Changes to a minibinder against a YiiD C-terminal domain-containing protein

The target was a YiiD C-terminal domain-containing protein from Chitinibacteraceae.

Target sequence: MSELKSLLKKTLHEEIPLTREICISVITASPQLIELSAPLAPNINHKCTAFGGSLYAVAVLAGWSMVFARLHAAGLHAHIVIQDAQIEYLLPVVETINARCELVSNVEFDRCLKLFSRKGRGRIALDVQIVTQQGLAVRFCGNYVIHV

Starting binder sequence: GKLSKEELKKLGLDKYNIEVEREDEDDVDVEVENASKEEVLEIIKRLAKKYKPDKALVVNDDIDYFLRGDVLYIFNEKGRRISEEVLDIEDVN

A model of the two together, with the target as the first chain:
């Protein structure tokens, strides 16, 4: 767990330099649960709430990190890209941005791997939530592709 | 490898626009076009009875039918799981 958490943080910051400016931290990293956080201050808009672009970035990266964690657990290497996504901004965020991606079942990733092994491309849909003290602030669904 | 036309005929699958491939002997991969759900279930049942795979994946256009054990999972064109059901795999007479 500590190894995966450190590896994920390093990978995000090195491969996606914008994550340094957003100040993303990895709170939890496992094949079943990804939790990313980002402080409000560098991600604030002029209304003193979290910038929608930052909310998207943290959410999309939580899903990306779940695919990374699953690939790592499987001993596989592949490129991970977002194909498309849907996001709903339900409440303003006036605190630390906390994004959570949970994947309890192995069925989704097993299918993704079978497609990948067969065609060189796998697909997986993942849900991410940003929850605050006021409730569910962001609902995100990302469709990710893995490829060689 | 891919099943030949003769092998497909022995399984009663030559009437479909279908390719069947077996990898690692425990897996079955199928591509089929323009099949109904009922037709896909028939294809899956025949292949599962013959080969008893750990996993079978049937892609019918943009819809994936993924069999793990005796549970069939259906995924929509966006890759989201929309259904799961226990599949009764029986002899075809």
């Amino acid at each position: 767990m500590s190894e995966l958490k450190s590896l994920l943080k390093k990978t995000l910051h090195e491969e996606i330099p914008l994550t340094r400016e957003i100040c993303i931290s990895v709170i939890t990293a496992s094949p079943q649960l990804i939790e990313l956080s980002a402080p409000l201050a560098p991600n604030i808009n002029h209304k003193c709430t979290a910038f929608g672009g930052s909310l998207y970035a943290v959410a999309v990266l939580a899903g990306w990190s779940m695919v990374f964690a699953r690939l790592h657990a499987a001993g596989l290497h592949a490129h991970i890209v977002i194909q498309d996504a849907q996001i709903e901004y339900l409440l303003p965020v006036v605190e630390t941005i906390n994004a959570r991606c949970e994947l309890v079942s192995n069925v989704e990733f097993d299918r993704c791997l079978k497609l990948f092994s067969r065609k060189g491309r796998g697909r997986i849909a993942l849900d991410v939530q940003i929850v605050t003290q006021q409730g569910l602030a962001v609902r995100f669904c990302g469709n990710y592709v893995i490829h060689v | 490898g891919k099943l030949s036309k003769e092998e497909l005929k022995k399984l009663g699958l030559d009437k479909y626009n279908i390719e069947v491939e077996r990898e690692d002997e425990d897996d079955v991969d199928v591509e089929v076009e323009n099949a109904s759900k009922e037709e896909v279930l028939e294809i899956i049942k025949r292949l599962a009875k013959k080969y008893k795979p750990d996993k079978a994946l049937v892609v019918n256009d943009d819809i994936d039918y993924f069999l793990r054990g005796d549970v069939l999972y259906i995924f929509n064109e966006k890759g989201r799981r929309i259904s799961e059901e226990v599949l009764d795999i029986e002899d075809v007479n």

All structures here were modeled, and the effects on binding are predictions that have not been tested experimentally.

1. E23Y, in the binder's first strand, sent computed binding far below that of the starting design. E23 had no consistent contact with the target, and the tyrosine variant could not be placed on it reliably. No lost contact of the glutamate explained the drop, and the starting design remained the current lead.

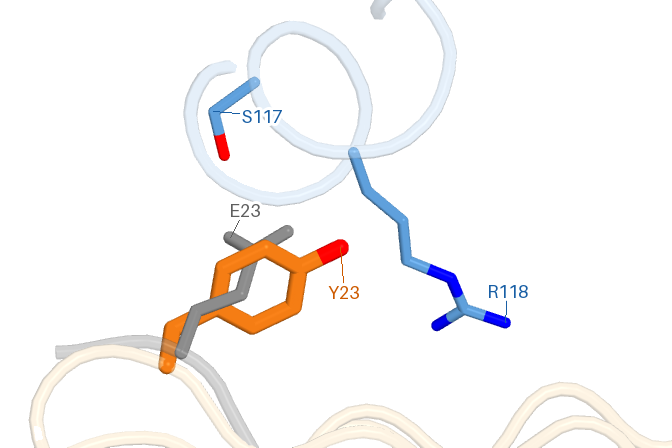
E23Y laid onto the earlier design's pose, with the old side chain gray, the new one orange and target residues S117 and R118 blue. In every panel, a dashed line is a polar contact in that particular model; some don't hold up in repeat predictions, and the text doesn't count them.

2. With F66L, in the fourth strand, computed binding went down. The phenylalanine had rested against V107, D110, R111 and K114 on a target helix, whereas leucine only grazed the first three. The salt bridge from binder D64 to target R123 also disappeared. Leucine kept the hydrophobic character but probably lacked the breadth to cover this patch, so F66 stayed.

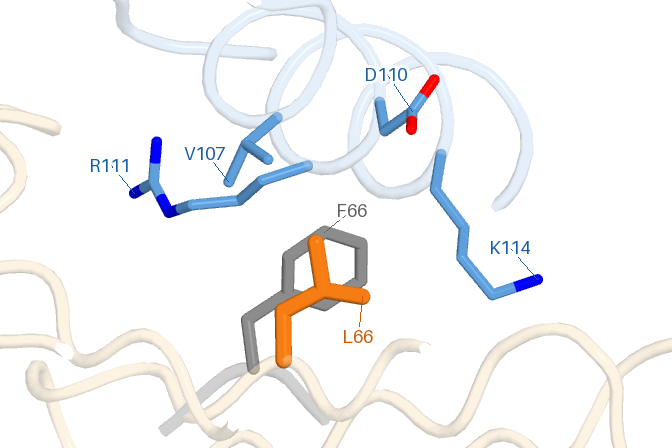
F66L with target residues V107, D110, R111 and K114.

3. L57V, in the third strand, left computed binding about level. Both side chains packed against target K114 and L115, suggesting that this contact could tolerate a hydrophobic residue one carbon smaller. The change was not carried forward.

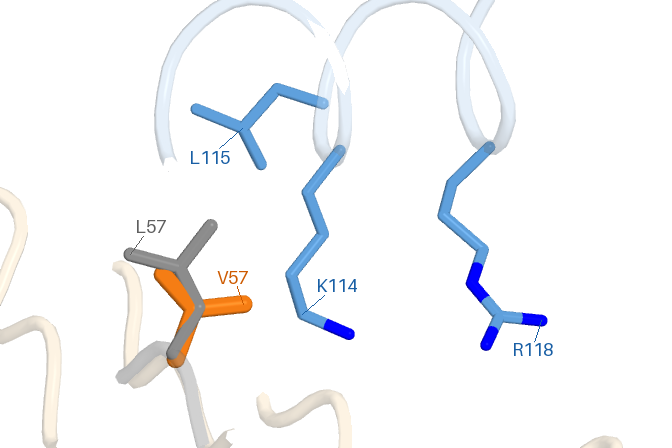
L57V with target residues K114, L115 and R118.

4. The loop change E77K raised computed binding, and this variant became the current lead. E77 had made a backbone hydrogen bond to target R123, while lysine only brushed R111 and R123. Elsewhere, binder D64 lost its salt bridge to target R123, but binder G79 gained a backbone-to-backbone hydrogen bond with A125 in a target strand. The benefit may have come from how the loop settled against that strand, since the lysine itself touched so little.

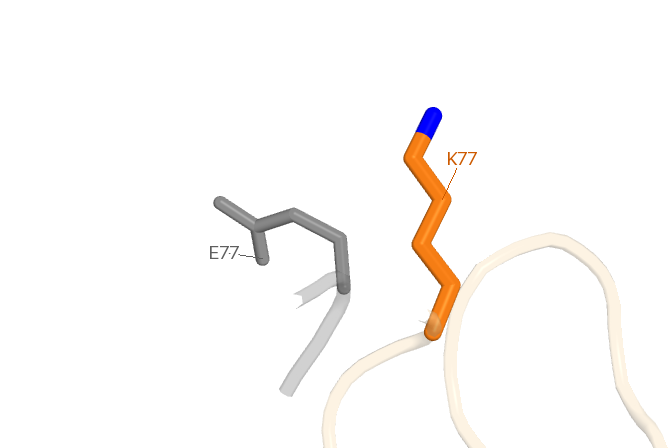
E77K, with no target residue near enough to be drawn.

5. D64Y, Y73I and F75Q, made together in the fourth and fifth strands, brought computed binding down steeply. Binder D64 had formed a salt bridge with target R111, Y73 had packed against target V107, and F75 had covered target V107, E108 and R111. The variant yielded no dependable model of the complex. Removing a charge pair and two existing aromatic contacts was plausibly too disruptive, but no single change could be blamed, and none was kept.

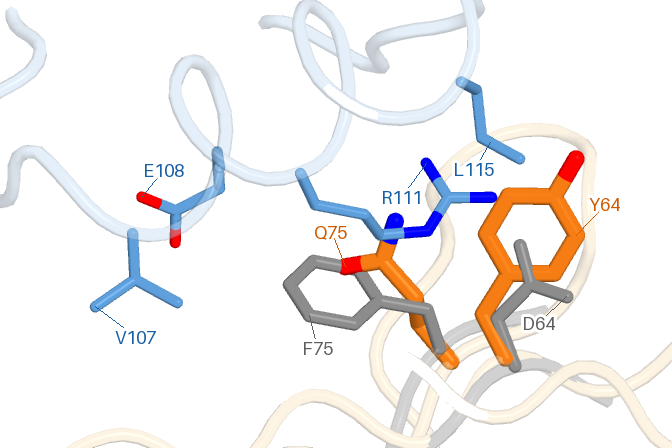
F75Q and D64Y laid onto the earlier design's pose, with target residues V107, E108, R111 and L115.

6. E23Y was tried again, now alongside K77, and computed binding fell far below that of the current lead. As before, the glutamate had no stable target partner, and the variant's position on the target was uncertain. The contacts offered no explanation, and the change was dropped.

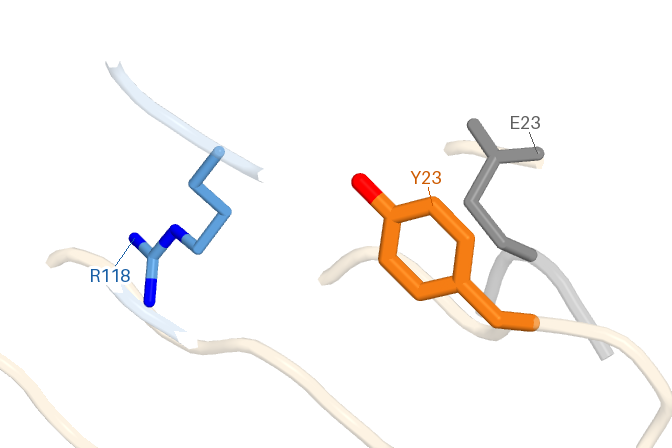
E23Y laid onto the earlier design's pose, with target residue R118.

7. R80Y, in the binder loop, lowered computed binding greatly. The arginine had done two jobs, lying against target A125 and forming a salt bridge with target D127. No trustworthy placement emerged for the variant. Tyrosine can pack but offers aspartate no positive charge, which may be why it could not replace R80.

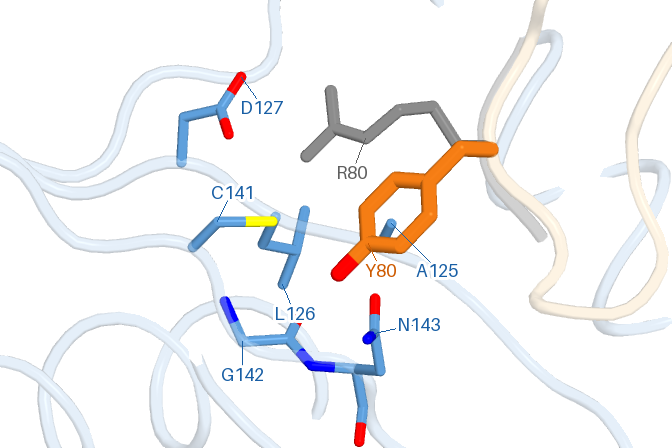
R80Y laid onto the earlier design's pose, with target residues A125, L126, D127, C141, G142 and N143.

8. After R80I, computed binding was also far down. Isoleucine preserved the packing against target A125 but could not pair with D127, and the backbone bond from binder G79 to target A125 was lost. Binder E31 gained packing against target K119, evidently too little to compensate. Hydrophobic contact alone seemed insufficient at position 80.

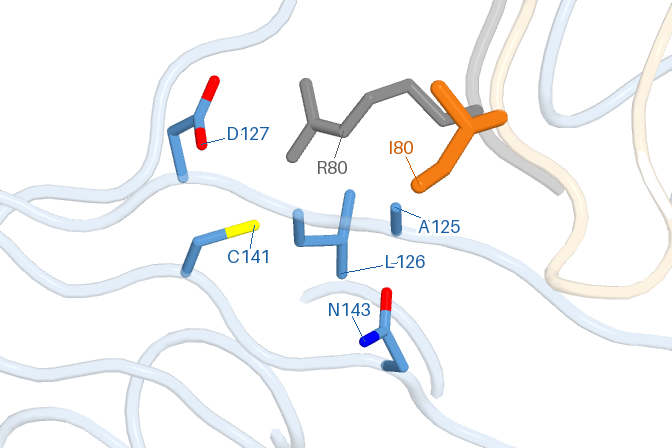
R80I with target residues A125, L126, D127, C141 and N143.

9. E31K reversed a charge in the second strand, and computed binding went down. The glutamate had formed salt bridges with target R118 and K119, whereas lysine found no lasting contact. This basic stretch of the target helix appeared to favor an acidic partner, and E31 was retained.

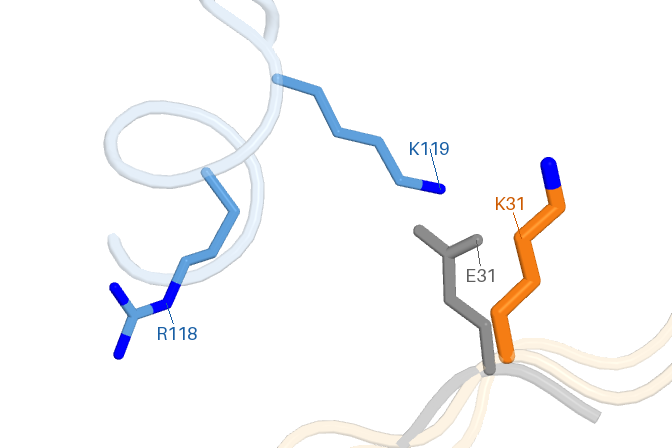
E31K with target residues R118 and K119.

10. R80H produced a large fall in computed binding. Histidine packed against target A125 and C141 but, being shorter than arginine and mostly neutral, was poorly suited to the D127 salt bridge, which vanished. The loop also lost the backbone bond from G79 to target A125, the packing of K78 against target N143, and a hydrogen bond from R81 to target S105. This suggested that R80 helped hold its neighbors in place.

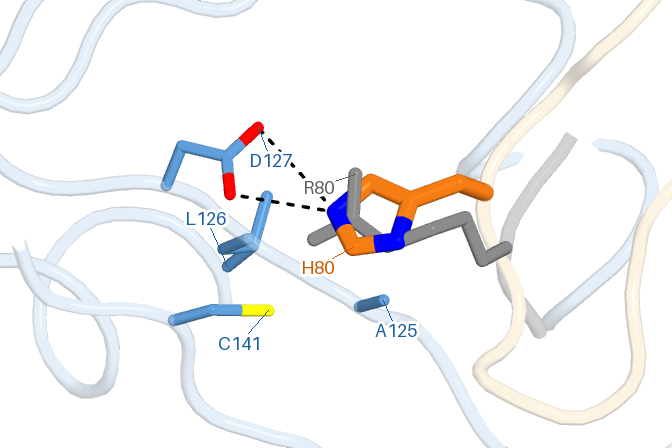
R80H with target residues A125, L126, D127 and C141.

11. When E31Y, L57V and K77D were combined, computed binding dropped sharply. Y31 leaned on target K119 but gave up the salt bridges to R118 and K119. V57 kept the packing against target K114 and L115, and D77 made a backbone hydrogen bond to target R123, as E77 once had. Since L57V alone had been neutral in the starting design, the other two changes were likelier causes, though this variant could not separate them. All three were discarded.

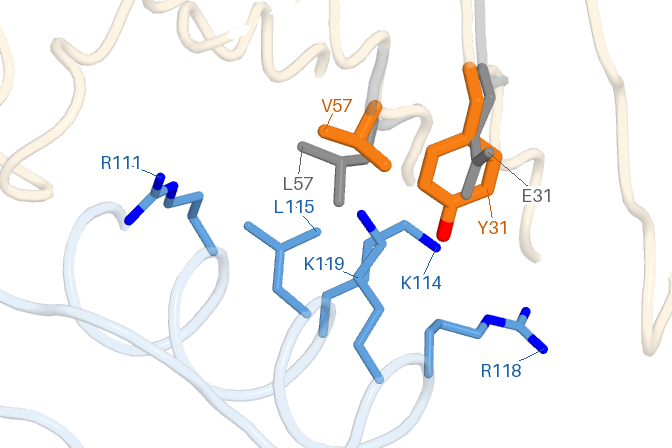
L57V and E31Y with target residues R111, K114, L115, R118 and K119.

12. With K55E, in the third strand, computed binding went up, making this the current lead. K55 had no persistent target contact, and the glutamate sat near target D110, a like charge, so its own contacts did not explain the gain. Binder F66 stopped packing against target R111, and the loop exchanged its bond from G79 to target A125 for a backbone-to-backbone bond from K78 to target I124. That rearrangement may have contributed.

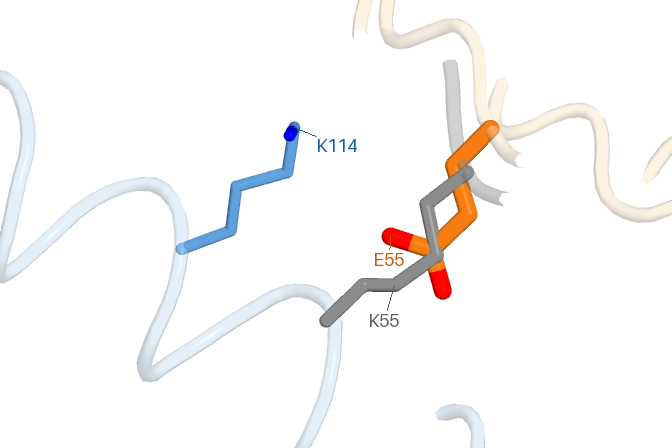
K55E with target residue K114.

13. Y73L, in the fifth strand, took computed binding a long way down. Leucine still packed against target V107, as tyrosine had, but binder F75 lost its own contact with V107, and binder K78 lost its backbone bond to target I124. The aromatic ring may have supported the surrounding interface in a way the smaller, branched side chain could not. Y73 stayed.

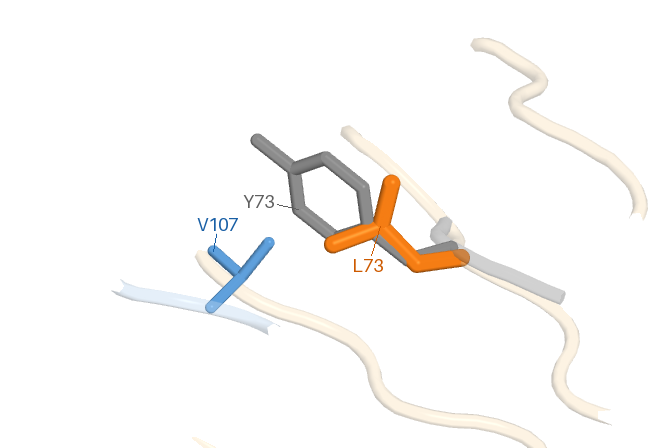
Y73L with target residue V107.

14. Following E55Y, computed binding declined steeply. Tyrosine removed the like-charge pairing with target D110 but made only glancing contact with it. Binder D27 and F66 gained packing against target K114 and R111, respectively, while the backbone bond from binder K78 to target I124 disappeared. The loop bond possibly mattered more than the added packing, and the current lead kept E55.

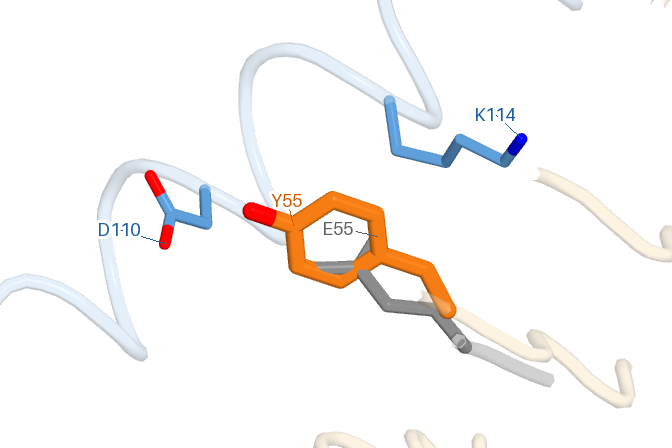
E55Y with target residues D110 and K114.

15. R80K reduced computed binding. Lysine still lay against target A125, but it made no salt bridge with D127, and binder K78 lost its backbone bond to target I124. The setback was milder than those with tyrosine, isoleucine or histidine in an earlier design. Positive charge may therefore have helped, but arginine's reach and branched guanidinium group seemed necessary to engage D127.

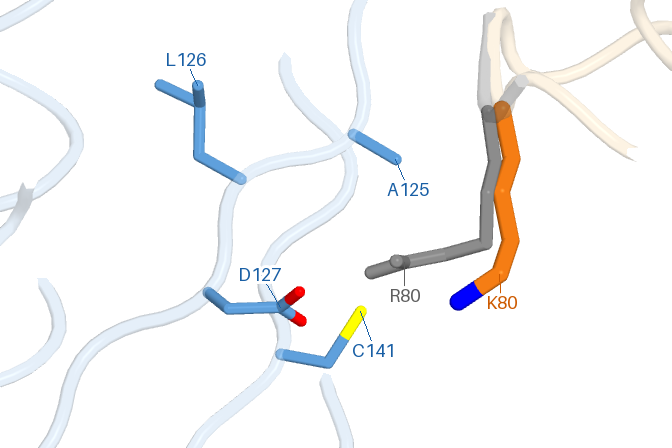
R80K with target residues A125, L126, D127 and C141.

16. G79S, in the same loop, cut computed binding heavily. The glycine had lightly touched target R111, R123, I124 and A125, and the serine variant had no reliable bound arrangement. There may have been no room for a side chain, or the loop may have needed backbone angles that glycine adopts most easily. G79 was kept.

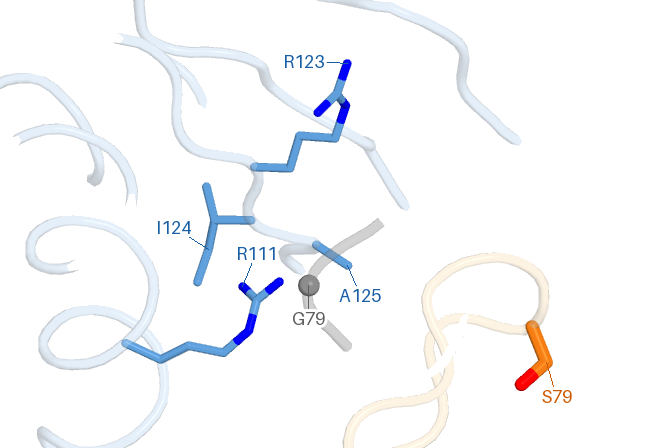
G79S laid onto the earlier design's pose, with target residues R111, R123, I124 and A125.

17. E23Y, E55L and R68K together moved computed binding up, and all three entered the current lead. Y23 packed against target R118, where E23 had made no regular contact. L55 removed the like charge near target D110 and just grazed K114. K68, in the fourth strand, preserved arginine's salt bridge to target D110 without its packing. Binder D27 also gained a salt bridge to target R118, and F66 regained contact with target R111. No one change could take the credit, but E23Y had twice fared badly alone, so its effect apparently depended on the surrounding sequence.

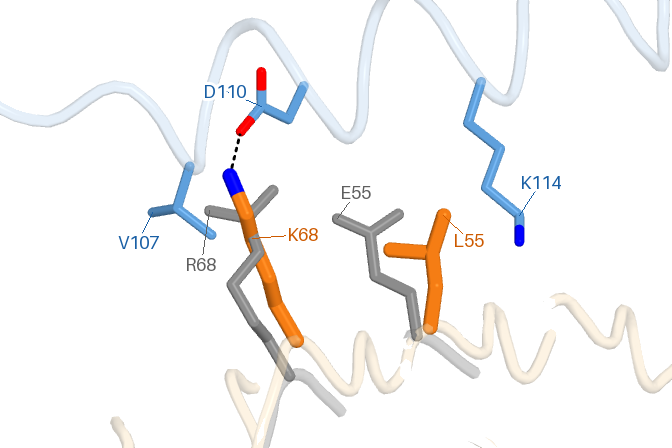
R68K and E55L with target residues V107, D110 and K114.

18. With L57M, computed binding went down, and the change was not kept. Leucine had packed against target K114 and L115, whereas methionine held no consistent contact. Since valine had preserved that packing, a branched side chain probably suited the site better than a longer, flexible one.

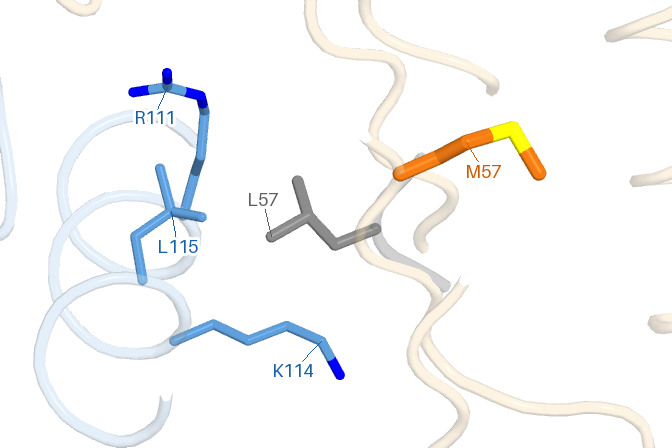
L57M with target residues R111, K114 and L115.

The best design overall was variant 17, which differed from the start by E23Y, K55L, R68K and E77K. Its computed binding was far higher than the starting design's, and its interface was predicted with confidence.

Final binder sequence: GKLSKEELKKLGLDKYNIEVERYDEDDVDVEVENASKEEVLEIIKRLAKKYKPDLALVVNDDIDYFLKGDVLYIFNKKGRRISEEVLDIEDVN

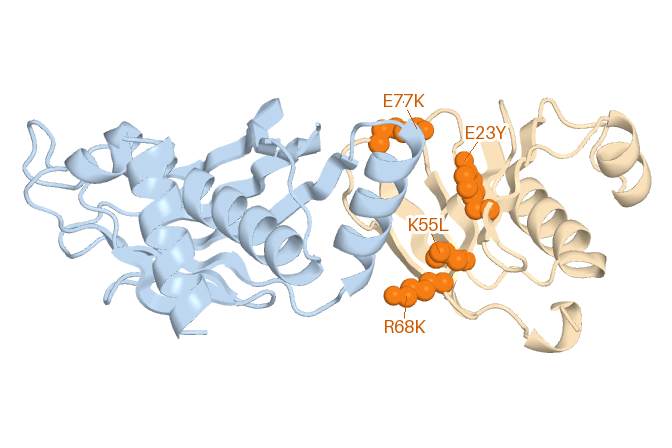
The whole final complex, with the target pale blue, the binder pale orange and the side chains that differ from the start as orange spheres.

Along the target helix, the predictions favored hydrophobic packing surrounded by complementary charges. The binder's aromatic F66, Y73 and F75 gathered around target V107, and a branched residue at binder position 57 met target K114 and L115. The binder's acidic D27, D29 and E31 faced target K114, R118 and K119, with D64 pairing with target R111, while its basic K68 and R81 paired with target D110 and E108. At the target strands, the predictions favored a binder loop able to form a backbone-to-backbone hydrogen bond, with lysine at 77, K78 beside target D84, glycine at 79, and arginine at 80 to reach target D127.

The predictions disfavored shrinking the binder's aromatic residues, reversing the charge at 31, placing methionine at 57 or serine at 79, and every replacement tried for R80. Tyrosine was also disfavored at 55, and at 23 it was part of a predicted gain only together with L55 and K68.